The target is the single-stranded DNA-binding protein of Amedibacterium intestinale.

Target sequence: MNLSVFVGNVKEKPELMETPNGKFYAKVVISVERAFQNSEGITERDDIEFIFWNGLAKPFVDGVEKGSIVSVKARVQSRKYKNTKKETKLDYEFIVEKYSILVDKK

Starting minibinder: ETHRDILRELRRAIRGGAPDSEIRAIRNRLLAKIRTTRLSARTRNQAFMIVANAIFALHDDLTPEERRIFEAQAKELIRDILNQ

Computed backbone of the complex, before any changes:
């Protein structure tokens, strides 16, 4: 089972992108509020990048603006790469499977 | 009618195995209510998460396990808000 759900604010208006192979995508940063306060009583936020592929990308890009409140159902995928020191690094991608626009900005 | 009244109705509908159309209608009323109700940032975020789980629970291509997880999350969040 690989399942995640997020609710947050679109940080910036996303752009529709295209790969050399003609596949559409969008990389979208969503600001997500933590469910708890830190030791100082402050609720922190996490900026999380999501990838919308193919048929999800254009409708999402057309449907949101900065500050839109959205929900996403995503899977997490690992990615390995080598840095300039030839060290293998591990990174993660959040791949959107479903979304909903809960509040348009205004 | 308050957002708390709608939350109680949603919880009963989920627990009682109400038709998807009824759950969808209650979810839409909840979303409309939280857009117009002054709530703390925490309660507002919890309410949006309830709506999100209820949206995803009604998708056609879910496994039974995924649907169960979304419904359980929605019920737990409702309980947390109602106990505030």
């Amino acid at each position: 089972m690989n399942l995640s759900v997020f609710v947050g604010n679109v940080k910036e208006k996303p752009e529709l992108m295209e790969t050399p192979n003609g596949k559409f995508y969008a990389k979208v940063v969503i600001s997500v509020e933590r469910a708890f306060q830190n030791s100082e009583g402050i609720t922190e936020r996490d900026d999380i990048e999501f990838i919308f592929w193919n048929g999800l990308a254009k409708p999402f890009v057309d449907g949101v603006e900065k500050g839109s409140i959205v929900s996403v159902k995503a899977r997490v995928q690992s990615r390995k790469y080598k840095n300039t020191k030839k060290e293998t690094k591990l990174d993660y991608e959040f791949i959107v499977e479903k979304y909903s626009i809960l509040v348009d900005k205004k | 009618e308050t957002h708390r009244d709608i939350l109680r109705e949603l919880r009963r509908a989920i627990r009682g195995g109400a038709p998807d159309s009824e759950i969808r209608a209650i979810r839409n009323r909840l979303l409309a209510k939280i857009r117009t109700t002054r709530l703390s940032a925490r309660t507002r975020n919890q309410a949006f998460m309830i709506v999100a789980n209820a949206i995803f629970a009604l998708h056609d291509d879910l496994t039974p396990e995924e649907r169960r997880i979304f419904e359980a999350q929605a019920k737990e969040l409702i309980r947390d808000i109602l106990n505030q």

All structures and binding effects here are predicted rather than measured, and they could be wrong.

Round 1 puts F56D and D61W into the starting binder, and the pair is predicted to weaken binding sharply. In this parent, F56 on helix 3 lies against the target's V5, S71, V72, K73, K98 and Y99, while D61, in the following loop, forms a salt bridge with K98. The variant has no reliable pose, so its contacts are unknown, but removing both a broad aromatic surface and a charge pair plausibly explains the drop.

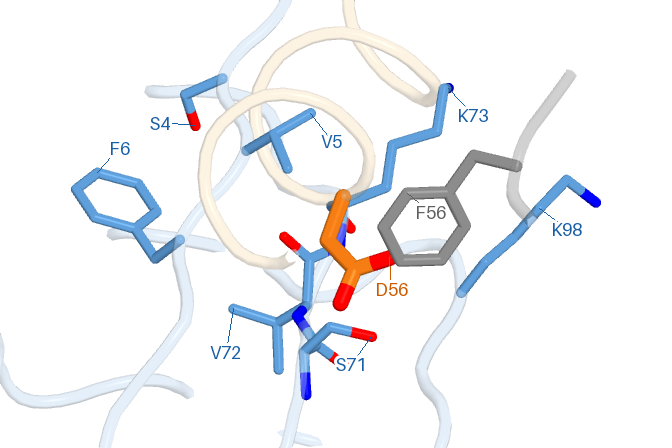
F56D overlaid on the parent's pose near target V5, S71 and K98, with the old side chain gray, the new one orange and the target blue. In every panel, a dashed line is a polar contact in that particular model; the text follows the consensus of the predictions, so the two can differ.

With F48V and D61N in round 2, the modelled complex appears far less stable than the parent's. The binder's F48, on helix 3, rests on a greasy patch formed by target I69, L102 and V103. Valine probably reaches too little of it, and asparagine lacks the charge to pair with K98.

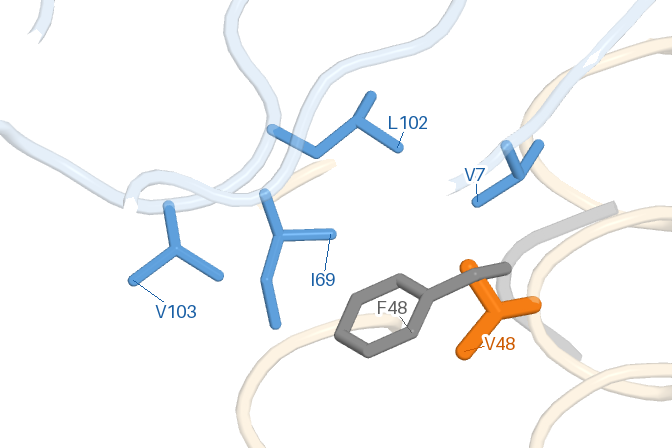
F48V beside target I69, L102 and V103.

Round 3's N45H and F70R are predicted to be very unfavorable for binding. The parent's N45 hydrogen-bonds to target E33, and its F70, on helix 4, covers L3, V5 and K73. The new pose is uncertain, but arginine would bring a positive charge up against two hydrophobic side chains and a lysine.

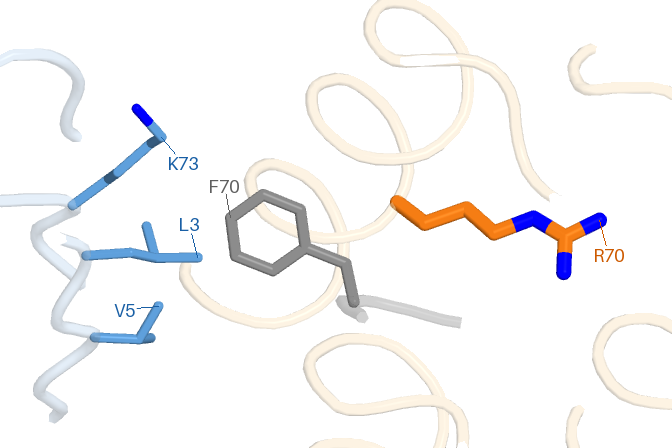
F70R on the parent's pose, near target L3, V5 and K73.

In round 4, F48H with H59Y pushes predicted binding steeply downward. Histidine keeps a ring at binder position 48, though a smaller, more polar one that may suit the target's L102 patch poorly. Tyrosine meanwhile enlarges a loop residue that leans on target K98. Either could be responsible.

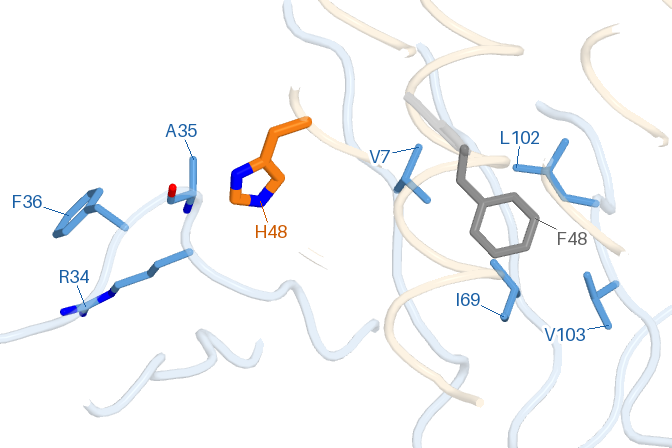
F48H on the parent's pose, near target I69, L102 and V103.

R35F and D61Y, in round 5, are a large predicted loss. From helix 2, the binder's R35 touches target V103 and donates a hydrogen bond to the backbone of L102. Phenylalanine's ring cannot supply that bond, and tyrosine cannot replace D61's salt bridge, which may be why no dependable pose emerges.

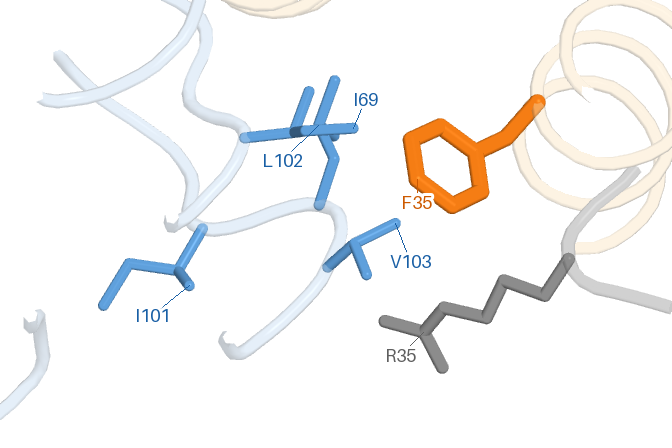
R35F on the parent's pose, near target L102 and V103.

Round 6 tries L62A and E76A, which our computational screen predicts will greatly weaken binding. The binder's loop residue L62 only grazes target K73, and its E76 on helix 4 has no lasting contact with the target. The contacts don't explain this result.

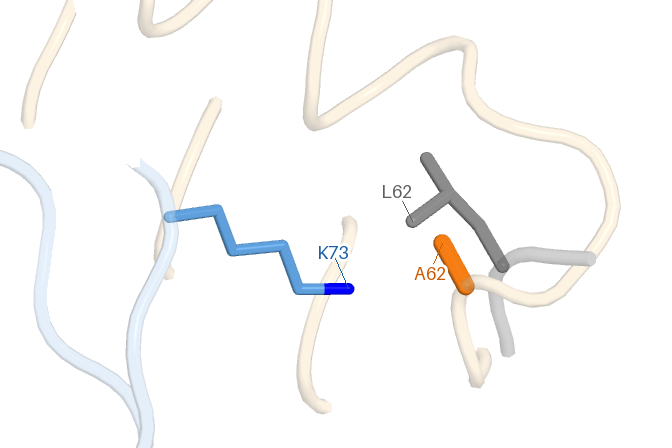
L62A beside target K73.

Carrying A52D and E65K, the round 7 complex appears much less stable in the model. The parent's A52, on helix 3, just brushes target V5, V7 and S71, while E65 on helix 4 touches M1. Aspartate could bury a charge against the valines, although the charge reversal at 65 may also matter.

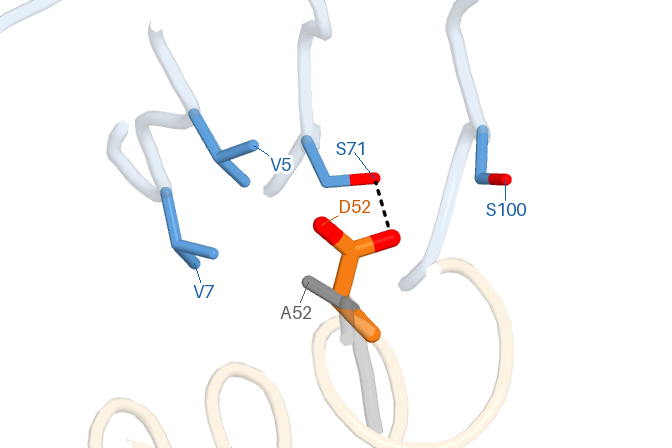
A52D facing target V5, V7 and S71.

N45D and E66L in round 8 are strongly unfavorable for predicted binding. Aspartate would turn a hydrogen-bond partner of target E33 into a like charge. The parent's E66, on helix 4, touches M1 and forms a salt bridge with K73, though it also sits near the acidic E97. Leucine would remove that repulsion at the price of the bridge.

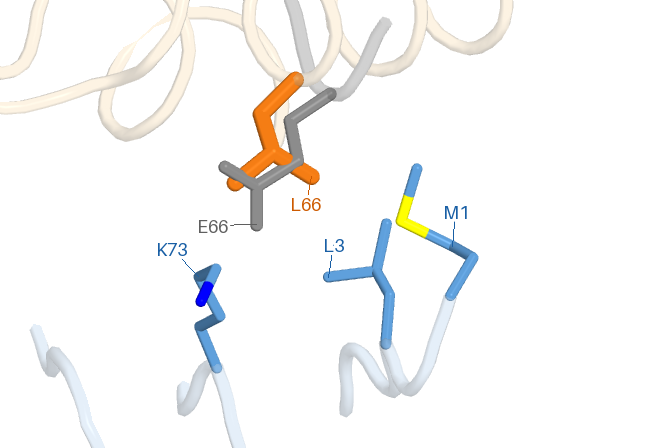
E66L near target M1, L3 and K73.

Round 9 pairs F56V with H59Y and sends predicted binding far downward, leaving no trustworthy pose. Valine is hydrophobic, but probably too short to span the target from V5 to K98 as the parent's ring does. H59Y has so far appeared only alongside the loss of a phenylalanine, so its own effect is unclear.

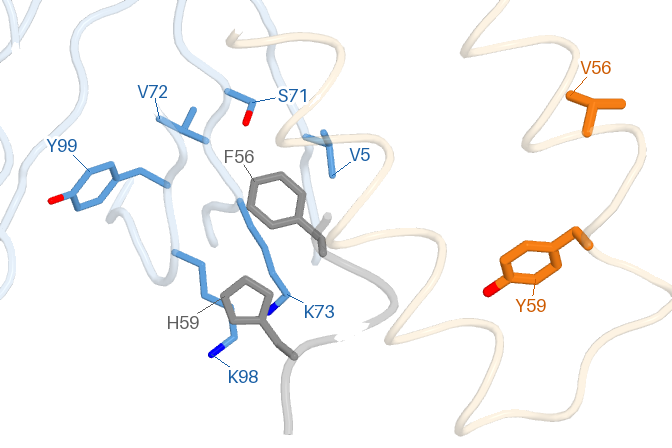
F56V and H59Y on the parent's pose, near target V5, S71, K73 and K98.

In round 10, L31N and E66S are a heavy loss for computed binding. The binder's L31, on helix 2, meets target L102, a leucine pairing that polar asparagine is unlikely to reproduce. Serine at 66, like leucine before it, offers no charge to target K73.

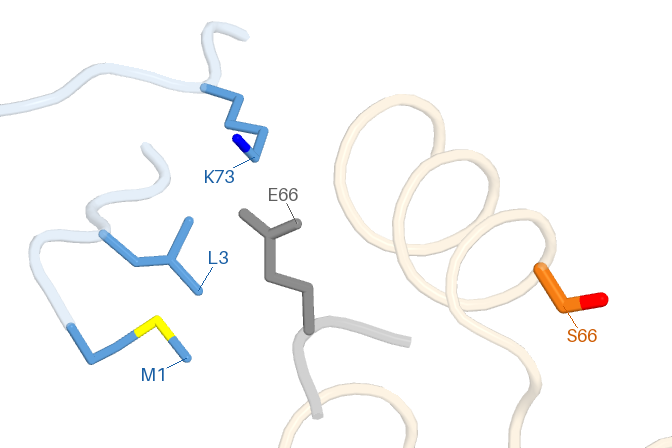
E66S on the parent's pose, near target M1, L3 and K73.

Round 11's M49K and A52E are predicted to weaken binding severely. The parent's M49 lies on target F6 and V7, one helical turn from A52. The variant cannot be placed with confidence, but both substitutions would aim charges at a largely nonpolar strand, where giving up water is costly.

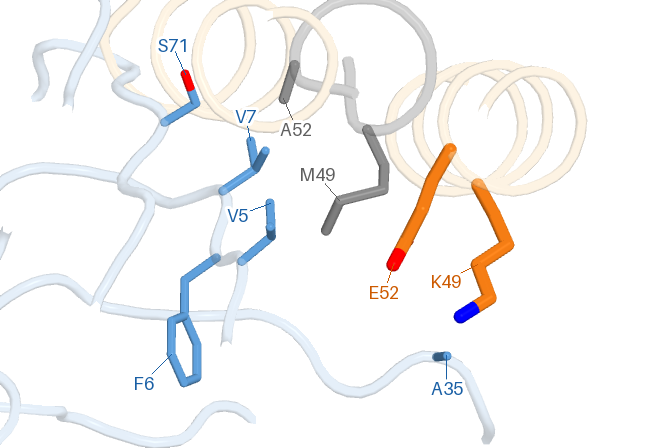
M49K and A52E on the parent's pose, near target V5, F6 and V7.

With A41S and E66W in round 12, the predicted complex appears less stable than the parent's. The binder's A41, on helix 3, only skims target E33, so serine has little contact to disturb. Tryptophan adds bulk and forfeits the bridge to target K73, but with the pose in doubt, the two effects cannot be separated.

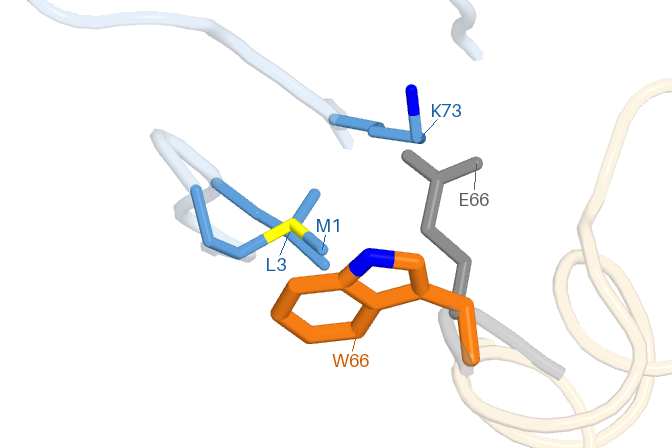
E66W near target M1, L3 and K73.

F56T and D61N, in round 13, are highly unfavorable for modelled binding. Threonine is the third small side chain to replace the binder's ring at 56, and it fares like the others. Asparagine again removes a negative charge beside target K98, so the ring may be only part of the story.

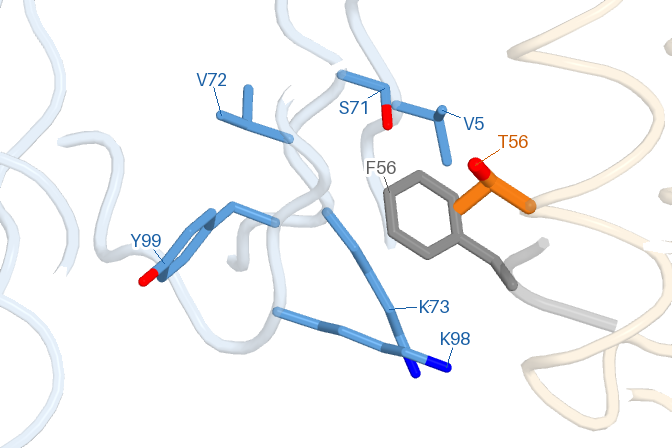
F56T facing target V5, S71, V72 and K73.

Round 14 brings F56Y and H59D, which push predicted binding upward. The binder's Y56 keeps phenylalanine's contacts except the one with target Y99, and adds hydrogen bonds to the side chain of S71 and the backbone of S71 and V72. D59 still leans on target K98 and now forms a salt bridge with it. Elsewhere, binder I55 slips off target S100, and E66 no longer sits close to E97.

Both substitutions seem to preserve packing while adding a polar partner, though neither is tested alone. This design becomes the parent.

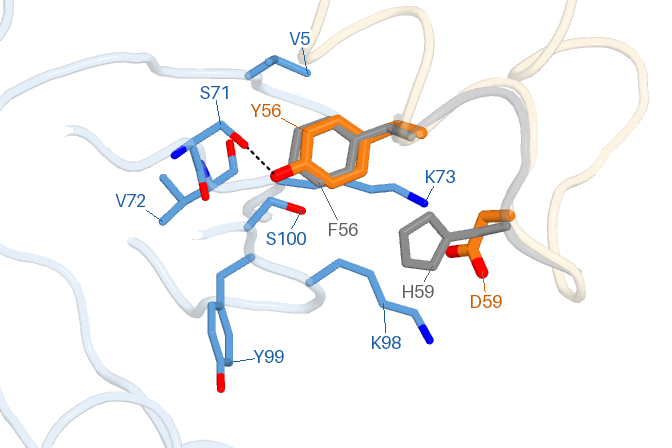
F56Y and H59D with target V5, S71, V72, K73 and K98.

In round 15, A41F and F48M are a large predicted loss against the new parent. Phenylalanine puts a big nonpolar group beside the target's charged E33. Methionine is greasy enough for I69, L102 and V103, but like valine and histidine it lacks a broad hydrophobic face, which hints that shape matters at binder position 48.

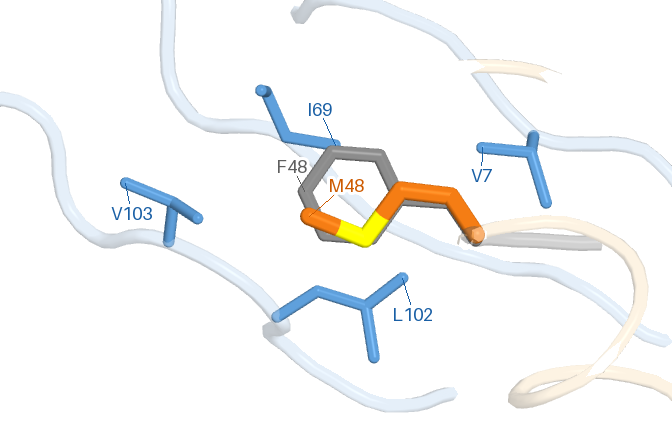
F48M beside target I69, L102 and V103.

Our screen predicts that round 16's A52G and D59Y greatly weaken binding, and gives no firm pose. Tyrosine surrenders the new salt bridge to target K98. Glycine removes the methyl group facing target V5 and V7 and may loosen helix 3, so going smaller at 52 looks no more promising than adding charge.

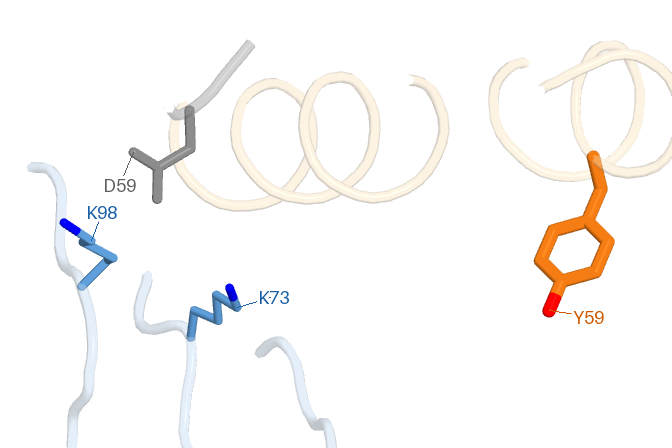
D59Y on the parent's pose, near target K73 and K98.

Carrying A41S and L62A, the round 17 complex appears far more stable than the parent's in the model. The binder's S41 hydrogen-bonds to target E33, which alanine could not do. A62 loses leucine's faint touch on target K73, binder D61 gains packing against K98, and binder I69 gives up a contact with M1.

The new hydrogen bond is a tempting explanation, but neither substitution is isolated. Each lost earlier with a different partner on the starting design, so context seems to matter. Both are carried forward into the new parent.

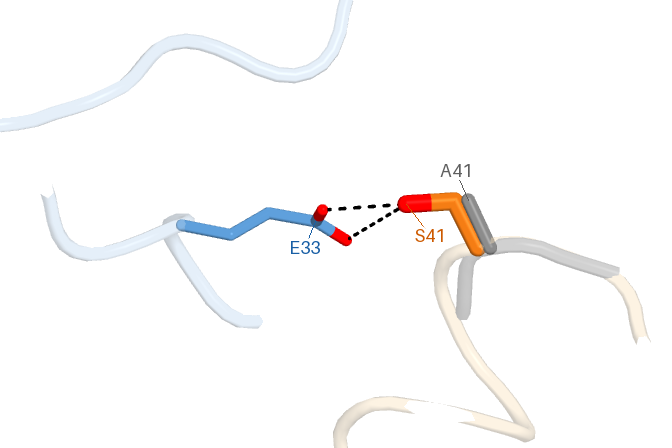
A41S beside target E33.

Round 18's R35L and I55W are very unfavorable for predicted binding. The binder's L35 loses arginine's hydrogen bond to the L102 backbone and only brushes target L102 and V103. W55, on helix 3, rests on target S100, as I55 does in this parent. Binder F48 picks up target V7 and binder I69 regains M1, yet the extra packing evidently does not compensate. The lost hydrogen bond is a plausible cause, consistent with R35F, though tryptophan's bulk may contribute.

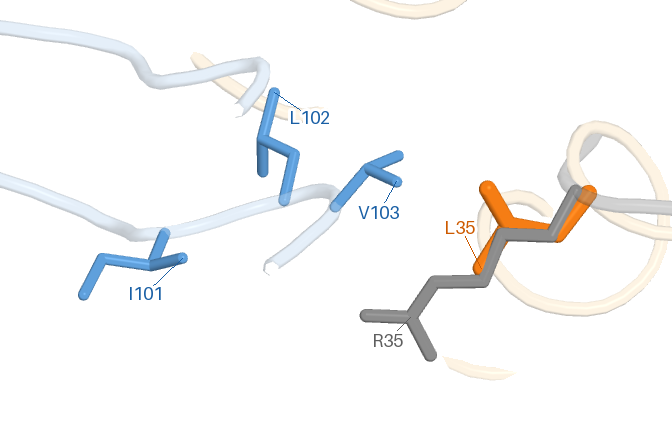
R35L near target I101, L102 and V103.

The best design overall comes from round 17 and carries A41S, F56Y, H59D and L62A. It is predicted to bind far better than the start, with a confidently modelled interface.

Final minibinder: ETHRDILRELRRAIRGGAPDSEIRAIRNRLLAKIRTTRLSSRTRNQAFMIVANAIYALDDDATPEERRIFEAQAKELIRDILNQ

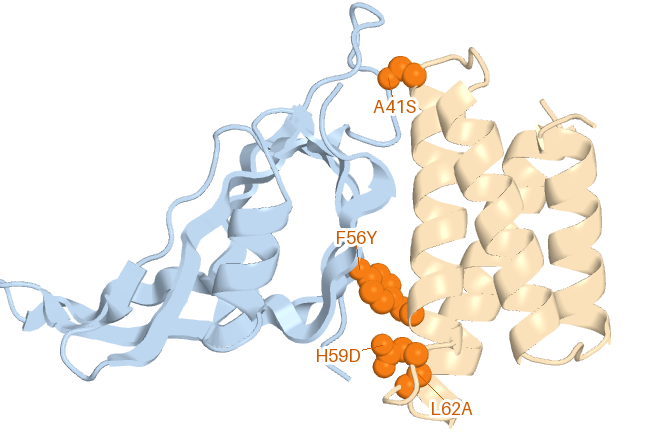
The whole final complex, with the target pale blue, the binder pale orange and the side chains that differ from the start as orange spheres.

For this target, the predictions favor a hydrophobic core laid across its strands. Binder F48 and L31 meet the patch around target L102, M49 covers V5 to V7, and I69 and F70 cover L3. Position 56 seems to need an aromatic ring, with tyrosine also bonding to target S71 and V72, while alanine suits position 52.

Around that core, the predictions favor matched polar partners: acids at binder positions 59 and 61 for target K98, glutamate at 66 for K73, serine at 41 for E33, and arginine at 35 for the L102 backbone. They argue against replacing the rings with smaller or charged side chains, putting charges at 49 or 52, and trading salt bridges or hydrogen bonds for bulk. Since every substitution came in a pair, each of these preferences remains an inference.